# Mutating a nanobody against a bacterial nucleotidyl transferase domain

The nanobody covered a mixed surface on a bacterial polymerase nucleotidyl transferase domain-containing protein: short strands bearing aspartates, loops with exposed backbone and hydrophobic side chains, and charged helical edges. All structures and changes in binding were predicted computationally, and none was confirmed by measurement.

Target sequence: MDKEKIIKILRDNRPLLARHHVRSLSVFGSVVRGKVGPSSDIDVLVEFEPGAAVGLFEFMRLKRELSELLGMEVDLGTPDALHPALRDDILREAVHVA

Starting nanobody: QVQLVESGGGLVQAGGSLRLSCAASGRTIGSRIIAWFRQAPGKEREFVAAVFYSGSTKYADSVKGRFTISRDNAKNTVFLQMNSLKPEDTAVYYCAALRLGYSLSSSGGLAYWGQGTQVTVSS

Folding the sequences together gives this model.
Amino acid sequence: MDKEKIIKILRDNRPLLARHHVRSLSVFGSVVRGKVGPSSDIDVLVEFEPGAAVGLFEFMRLKRELSELLGMEVDLGTPDALHPALRDDILREAVHVA
Amino acid sequence: QVQLVESGGGLVQAGGSLRLSCAASGRTIGSRIIAWFRQAPGKEREFVAAVFYSGSTKYADSVKGRFTISRDNAKNTVFLQMNSLKPEDTAVYYCAALRLGYSLSSSGGLAYWGQGTQVTVSS
């Protein structure tokens, strides 16, 4: 799995993203630099539409659906939930995919 | 389902060196951000060092130039080389593999945590 495959899969599945009020998705981690194997997680940052009331259960459902779609474990998070010591460094390295 | 085990702690004289290891099992950690934190008695857990999937590193100001974090993906292990140790470096050192989450209060700063290894630097 690499970032170009992720972009294509997400482009082909925009209705799923819209149903969950997703404004944007970004990836970071080794997938940005090259292919990753099936035993690796894919780190995904999500931003939701302003004003969307996405609760924890919908968030977990989105995480599961993205994992099924990509055939790999997705570690899903929001930018404001990143550890403060590392937040800026992570955001600097993240790459937009949807 | 990541299990982290720290090792390499112990008692050392000021000015000495130790090498901590963080071995992972269950899942590969090569795609994760791995960090070391430490907690001295009566103090809050504080950030020490991190290594990113890219090989980039980050250090707390208090350890820059003395500590070096490195990753061996073939061994699924991260190391913390600690040189020029000072008594104020005395703490339990924790290895952490970063997890992402939804909410700052429930998942912000979340990690898979090891059990910790004691480092004691005597004067």

Numbering is sequential along each chain rather than by an antibody scheme. Each mutant was built on the best design so far and compared with it.

## R32Y, Y53N and G108K

Variant R32Y/Y53N/G108K, modelled against the target, showed a large loss in affinity. Binder Arg32 had formed salt bridges with target Asp41 and Asp75, Tyr53 had lain against the target's Phe28–Ser30 stretch, and Gly108 had grazed target Ala81. The mutant could not be placed reliably, so no single mutation could be blamed.

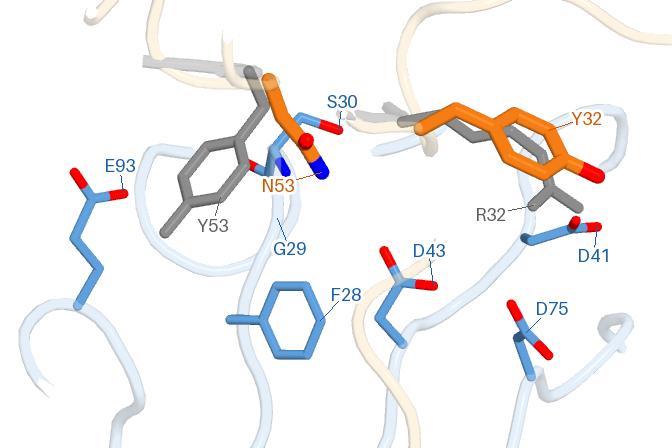
Y53N and R32Y laid onto the earlier pose near target Phe28, Asp41 and Asp75, with old side chains gray, new ones orange and target residues blue. Each close-up shows one of several predicted models, with close polar atoms joined by dashes; only those that persist from model to model count as bonds in the text.

## Y53F

With Y53F engineered into the binder, the target was predicted to find it an essentially unchanged partner. The CDR2 ring stayed against target Phe28 and Gly29 but lost Ser30 and its hydrogen bonds to the Gly29 backbone and Glu93. The hydroxyl appeared dispensable, and the starting design stood.

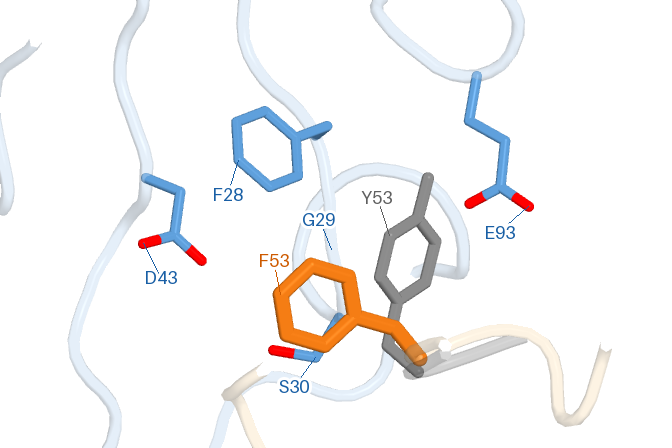
Y53F beside target Phe28, Gly29, Ser30 and Glu93.

## R32K, Y102F and A111F

Against the target, the R32K/Y102F/A111F form was predicted to perform better than the best design so far. Binder Lys32 kept both salt bridges. In CDR3, Phe102 gave up the tyrosine's hydrogen bonds and settled against target Val54, Gly55, Leu56 and Phe59, while Phe111 reached target His83 and Leu86, where alanine had made no steady contact. Extra hydrophobic burial was a plausible cause, though no mutation was isolated. All three were carried forward.

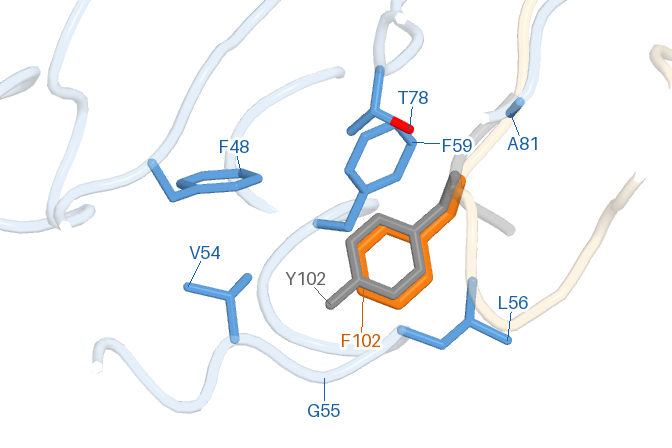
Y102F among target Val54, Gly55, Leu56 and Phe59.

## S107E

S107E seemed inconsequential for predicted binding. Neither serine nor glutamate at this CDR3 position touched the target consistently, and the mutation was not kept.

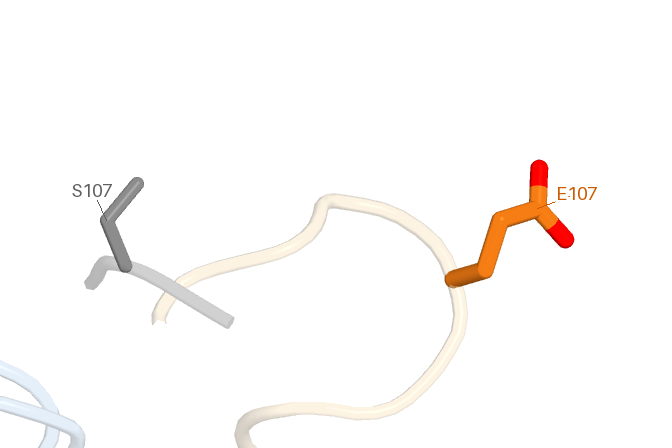
S107E with the old binder laid onto the new pose and no target residue close enough to draw.

## L100Y, G101E and F111N

Variant L100Y/G101E/F111N showed a large computed loss in affinity. Binder Leu100 had nestled against target Phe28, Asp43, Leu45 and Asp75–Gly77, Gly101 had paired with the backbone of target Thr78, and Phe111 had covered target His83 and Leu86. No trustworthy pose emerged. Crowding or added charge near the acidic strands may have contributed.

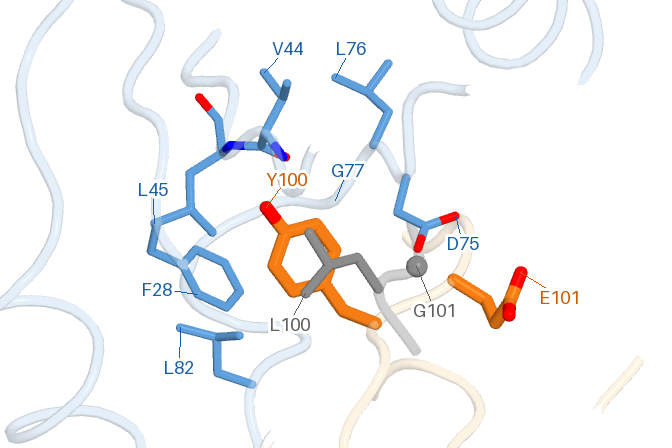
L100Y and G101E near target Phe28, Leu45 and Asp75–Gly77.

## L104V

With L104V in place, the target was expected to bind about as tightly as before. Neither side chain at this CDR3 position made a lasting contact, and the design stayed as it was.

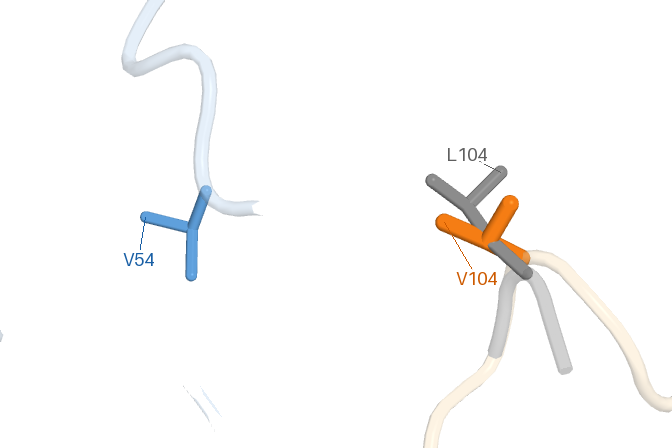
L104V near target Val54.

## I33V, Y53K and F102M

The I33V/Y53K/F102M form was modelled as on a par with the best design so far. Binder Val33 only brushed the target, where isoleucine had pressed on its Phe28 and Ile90, and Lys53 kept target Gly29 but lost Ser30. Met102 still covered target Gly55, Leu56 and Phe59, suggesting that this patch accepted a flexible hydrophobic chain as well as a ring. None was retained.

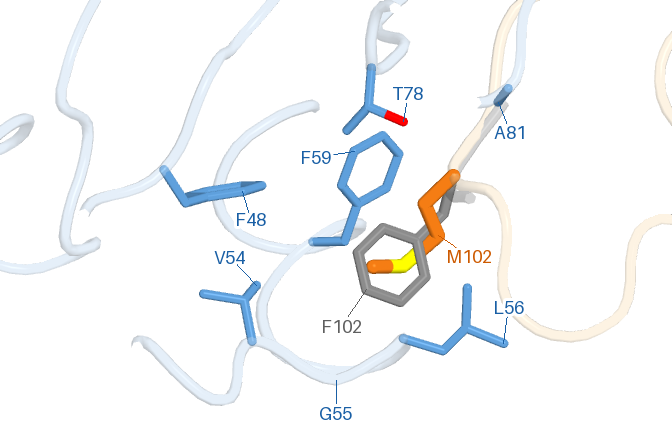
F102M against target Gly55, Leu56 and Phe59.

## I33V, F52L and L104S

Together, I33V, F52L and L104S appeared favorable to predicted binding. Binder Val33 kept target Ile90 but released Phe28. In CDR2, Leu52 lay along target Asp89 and Glu93, where phenylalanine had touched Leu86 and Asp89; Ser104 stayed clear. Binder Ala50 now met target Leu86, and Ser31 met target Gly29 and Ser30. The smaller side chains may have let the loops reseat, but credit could not be divided. This became the best design so far.

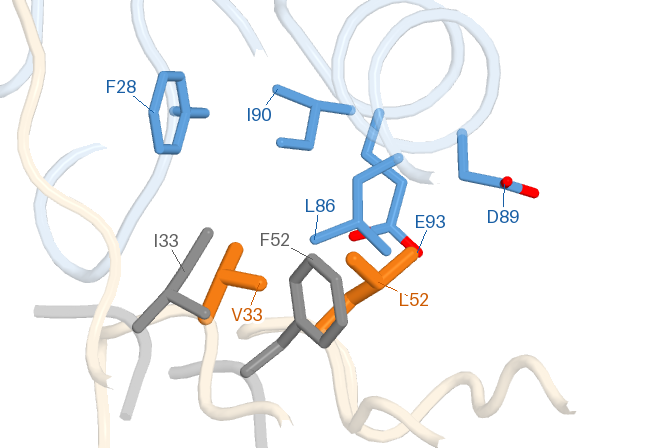
F52L and I33V near target Phe28, Leu86, Asp89, Ile90 and Glu93.

## S54R, L98I and S103Y

Variant S54R/L98I/S103Y gave a predicted loss in affinity. Binder Arg54 engaged target Glu93, as serine had, but Ile98 held only target Leu82 and let go of Ile90. Tyr103 rested on target Ala81, giving up the serine's hydrogen bonds to Thr78 and Asp80. These CDR3 losses may have outweighed any benefit from arginine.

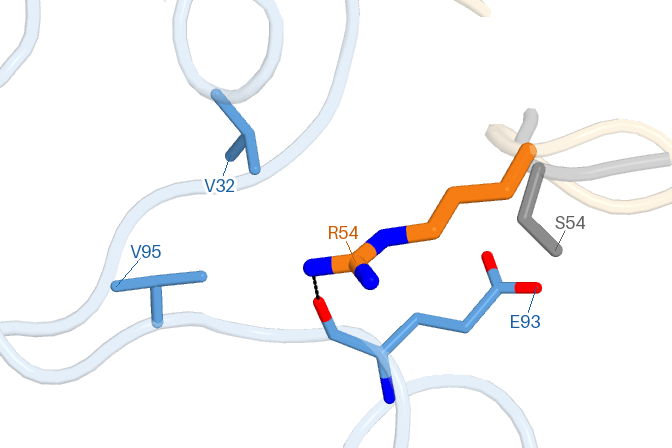
S54R near target Val32, Glu93 and Val95.

## Y53I, G101L and G109S

With Y53I, G101L and G109S introduced, the target was predicted to find the binder a looser partner. Binder Ile53 still covered target Phe28 and Gly29 but lost a backbone hydrogen bond to Arg33. Leu101 preserved the pairing with target Thr78, while Ser109 lost the glycine's light touch on target Ala81–His83. These modest shifts did not clearly explain the result; replacing two glycines may have strained CDR3.

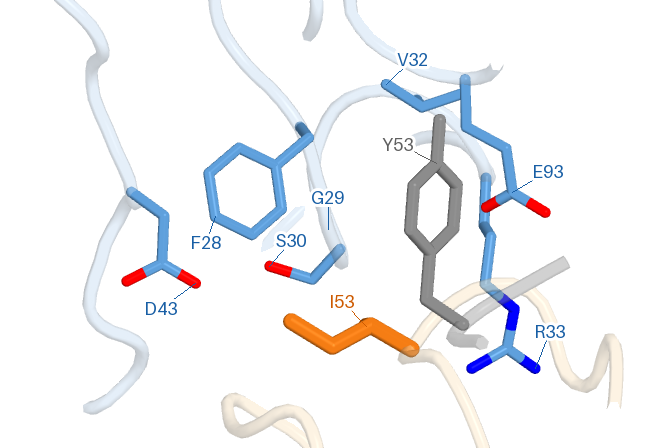
Y53I near target Phe28, Gly29, Ser30 and Arg33.

## L52F, G101A and F102D

The L52F/G101A/F102D form performed worse in the model than the best design so far. Binder Phe52 regained target Leu86, but Ala101 traded its backbone bond to target Thr78 for one to Asp75. Asp102 left target Gly55, Leu56 and Phe59 for Met60. A carboxylate probably suited that nonpolar patch poorly, although it was not tried alone.

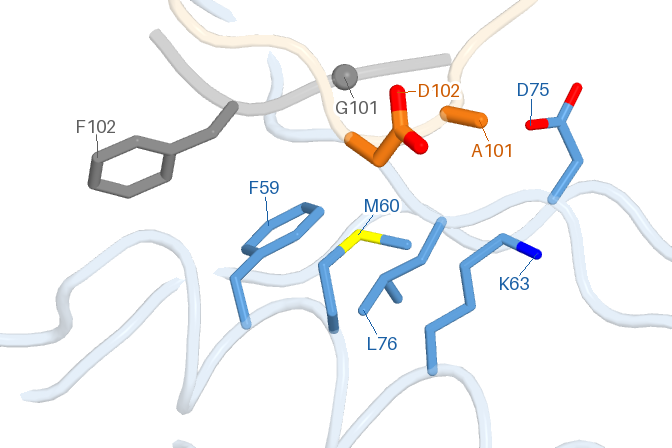
F102D and G101A, with the old binder laid onto the new pose, near target Phe59, Met60 and Asp75.

## L52R

L52R on its own seemed unfavorable to predicted binding. Arginine kept the leucine's contacts with target Asp89 and Glu93 and added salt bridges to both, while binder Ser31 lost target Gly29 and Ser30. The contacts offered no clear explanation; perhaps the new ion pairs failed to repay the cost of stripping water from the charges.

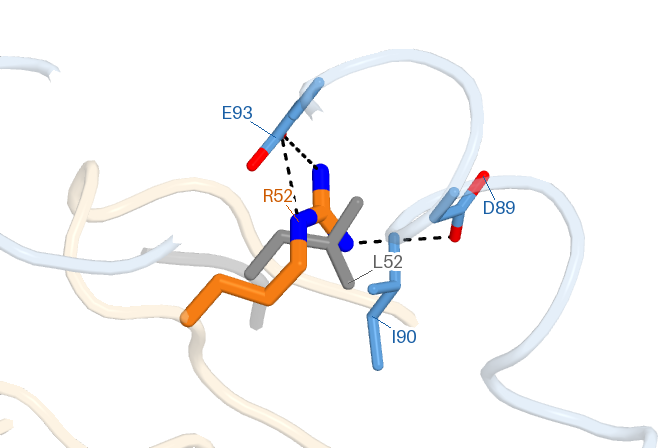
L52R beside target Asp89, Ile90 and Glu93.

## F111L

Variant F111L showed no appreciable change in computed affinity. Leucine kept target His83 but lost Leu86, which binder Val33 now touched. A ring appeared unnecessary here, though Phe111 remained in the design.

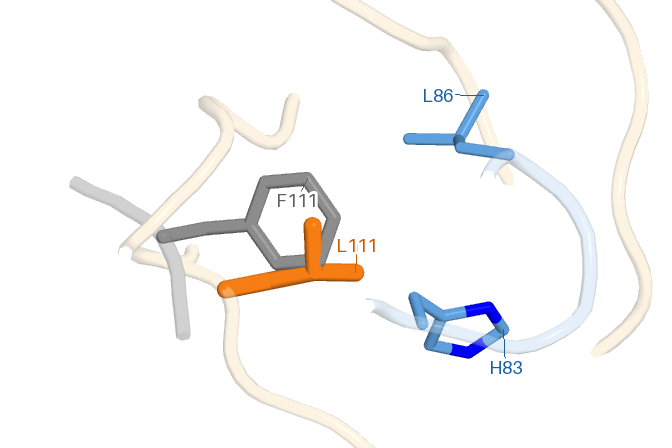
F111L beside target His83 and Leu86.

## R27Q, K58N and G109Q

With R27Q, K58N and G109Q built in, the binder was expected to hold the target more loosely. Its salt bridges from Arg27 to target Asp41 and from Lys58 to target Asp89 both became neutral hydrogen bonds. Binder Lys32 also lost a bridge to target Asp43, and Gln109 made no steady contact. Weaker charge pairing was a likely factor, though this was another losing mutant that replaced Gly109.

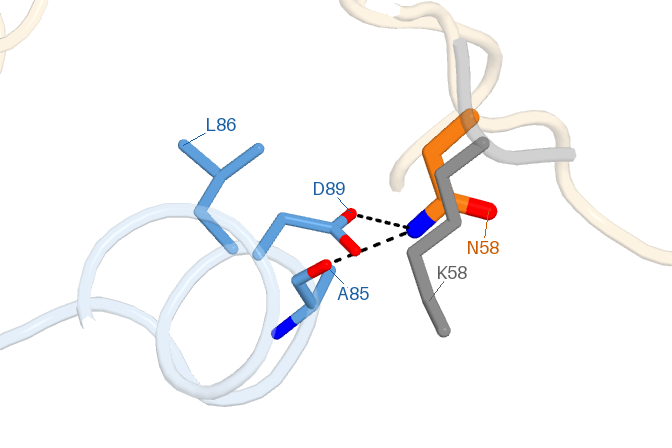
K58N near target Ala85, Leu86 and Asp89.

## S31E

The S31E form was predicted to outperform the best design so far. In CDR1, glutamate kept the serine's contacts with target Gly29 and Ser30, hydrogen-bonded to the Ser30 backbone and formed a salt bridge with target Arg33. Binder Tyr53 also gained a hydrogen bond to target Asp43. The gain belonged to this one mutation, probably because its longer, acidic side chain reached a positive charge. It was carried forward.

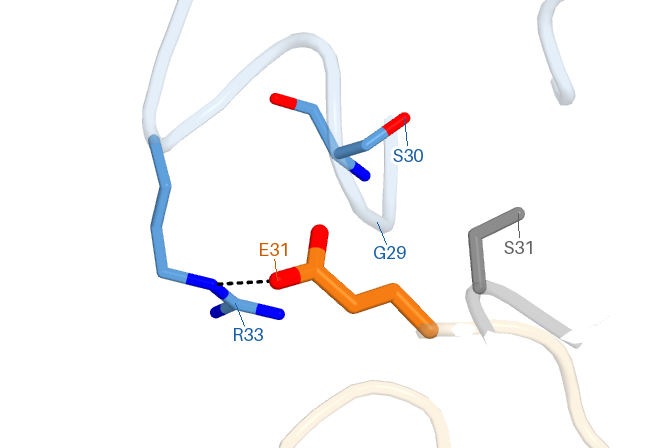
S31E beside target Gly29, Ser30 and Arg33.

## S107E on the Glu31 background

Placed in the updated design, S107E again seemed to matter little for predicted binding. The position had no steady hold on the target before or after, and serine stayed.

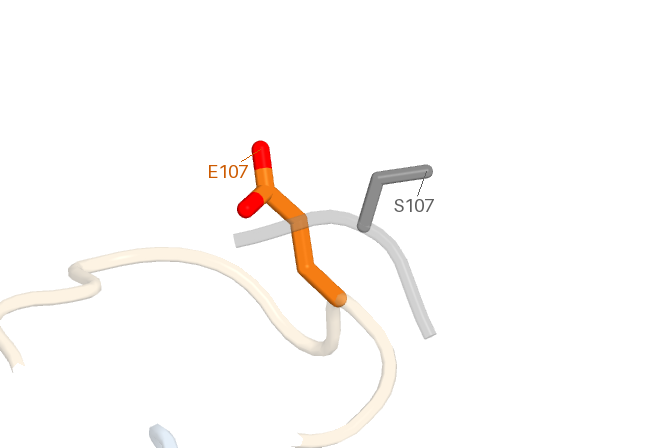
S107E, with the old binder laid onto the new pose and no target residue within drawing range.

## Y53S

Variant Y53S left the modelled affinity about the same. Tyrosine had leaned on target Phe28 and Gly29 and hydrogen-bonded to Asp43 and Glu93, whereas serine only skimmed the surface. Binder Leu98 and Leu100 picked up target Phe28, which may have compensated. Tyr53 was kept.

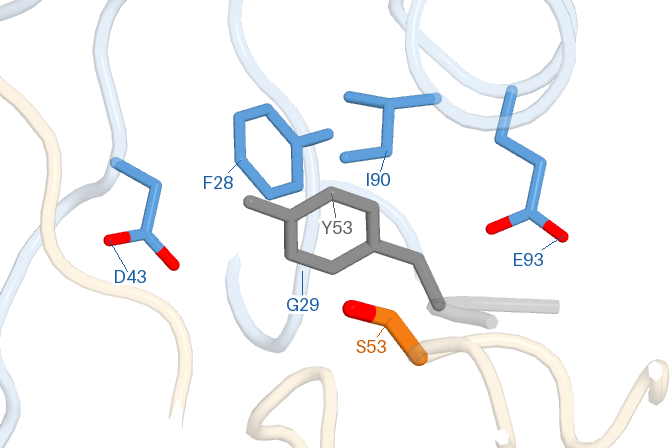
Y53S near target Phe28, Gly29, Asp43 and Glu93.

## The resulting design

The best design overall carried S31E, R32K, I33V, F52L, Y102F, L104S and A111F. It was predicted to bind far better than the starting nanobody, with a confidently modelled interface.

Final sequence: QVQLVESGGGLVQAGGSLRLSCAASGRTIGEKVIAWFRQAPGKEREFVAAVLYSGSTKYADSVKGRFTISRDNAKNTVFLQMNSLKPEDTAVYYCAALRLGFSSSSSGGLFYWGQGTQVTVSS

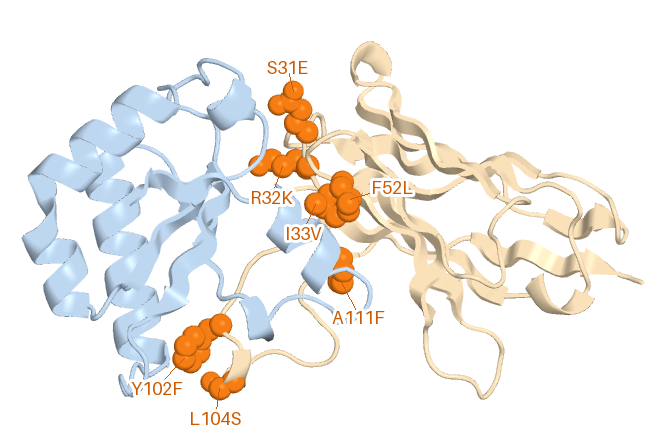
The final complex, with the target pale blue, the binder pale orange and side chains that differ from the start as orange spheres.

## What the target wanted from a binder

The predictions favored charges matched to specific partners: binder Arg27 and Lys32 facing target Asp41 and Asp43, Lys58 facing target Asp89, and Glu31 facing target Arg33. Only Glu31 was shown to help on its own.

In CDR3, they favored Leu100 on the target's Asp75–Gly77 strand, Gly101 pairing with the target backbone, a hydrophobic residue at 102 over target Leu56 and Phe59, and Ser103 bonding to target Asp80. Binder Val33, Phe37, Phe47, Ala50, Leu98 and Phe111 covered the target's Leu82–Ile90 region, while Leu52 and Ser54 met its Glu93. Binder positions 53, 104, 107 and 111 tolerated at least some substitution.

The clearest thing to avoid was arginine at binder position 52, which lowered predicted affinity despite its salt bridges. Evidence from combined mutations also argued, less firmly, against removing the basic anchors, enlarging Leu100, putting an acid at 102, or replacing Gly101 or Gly109.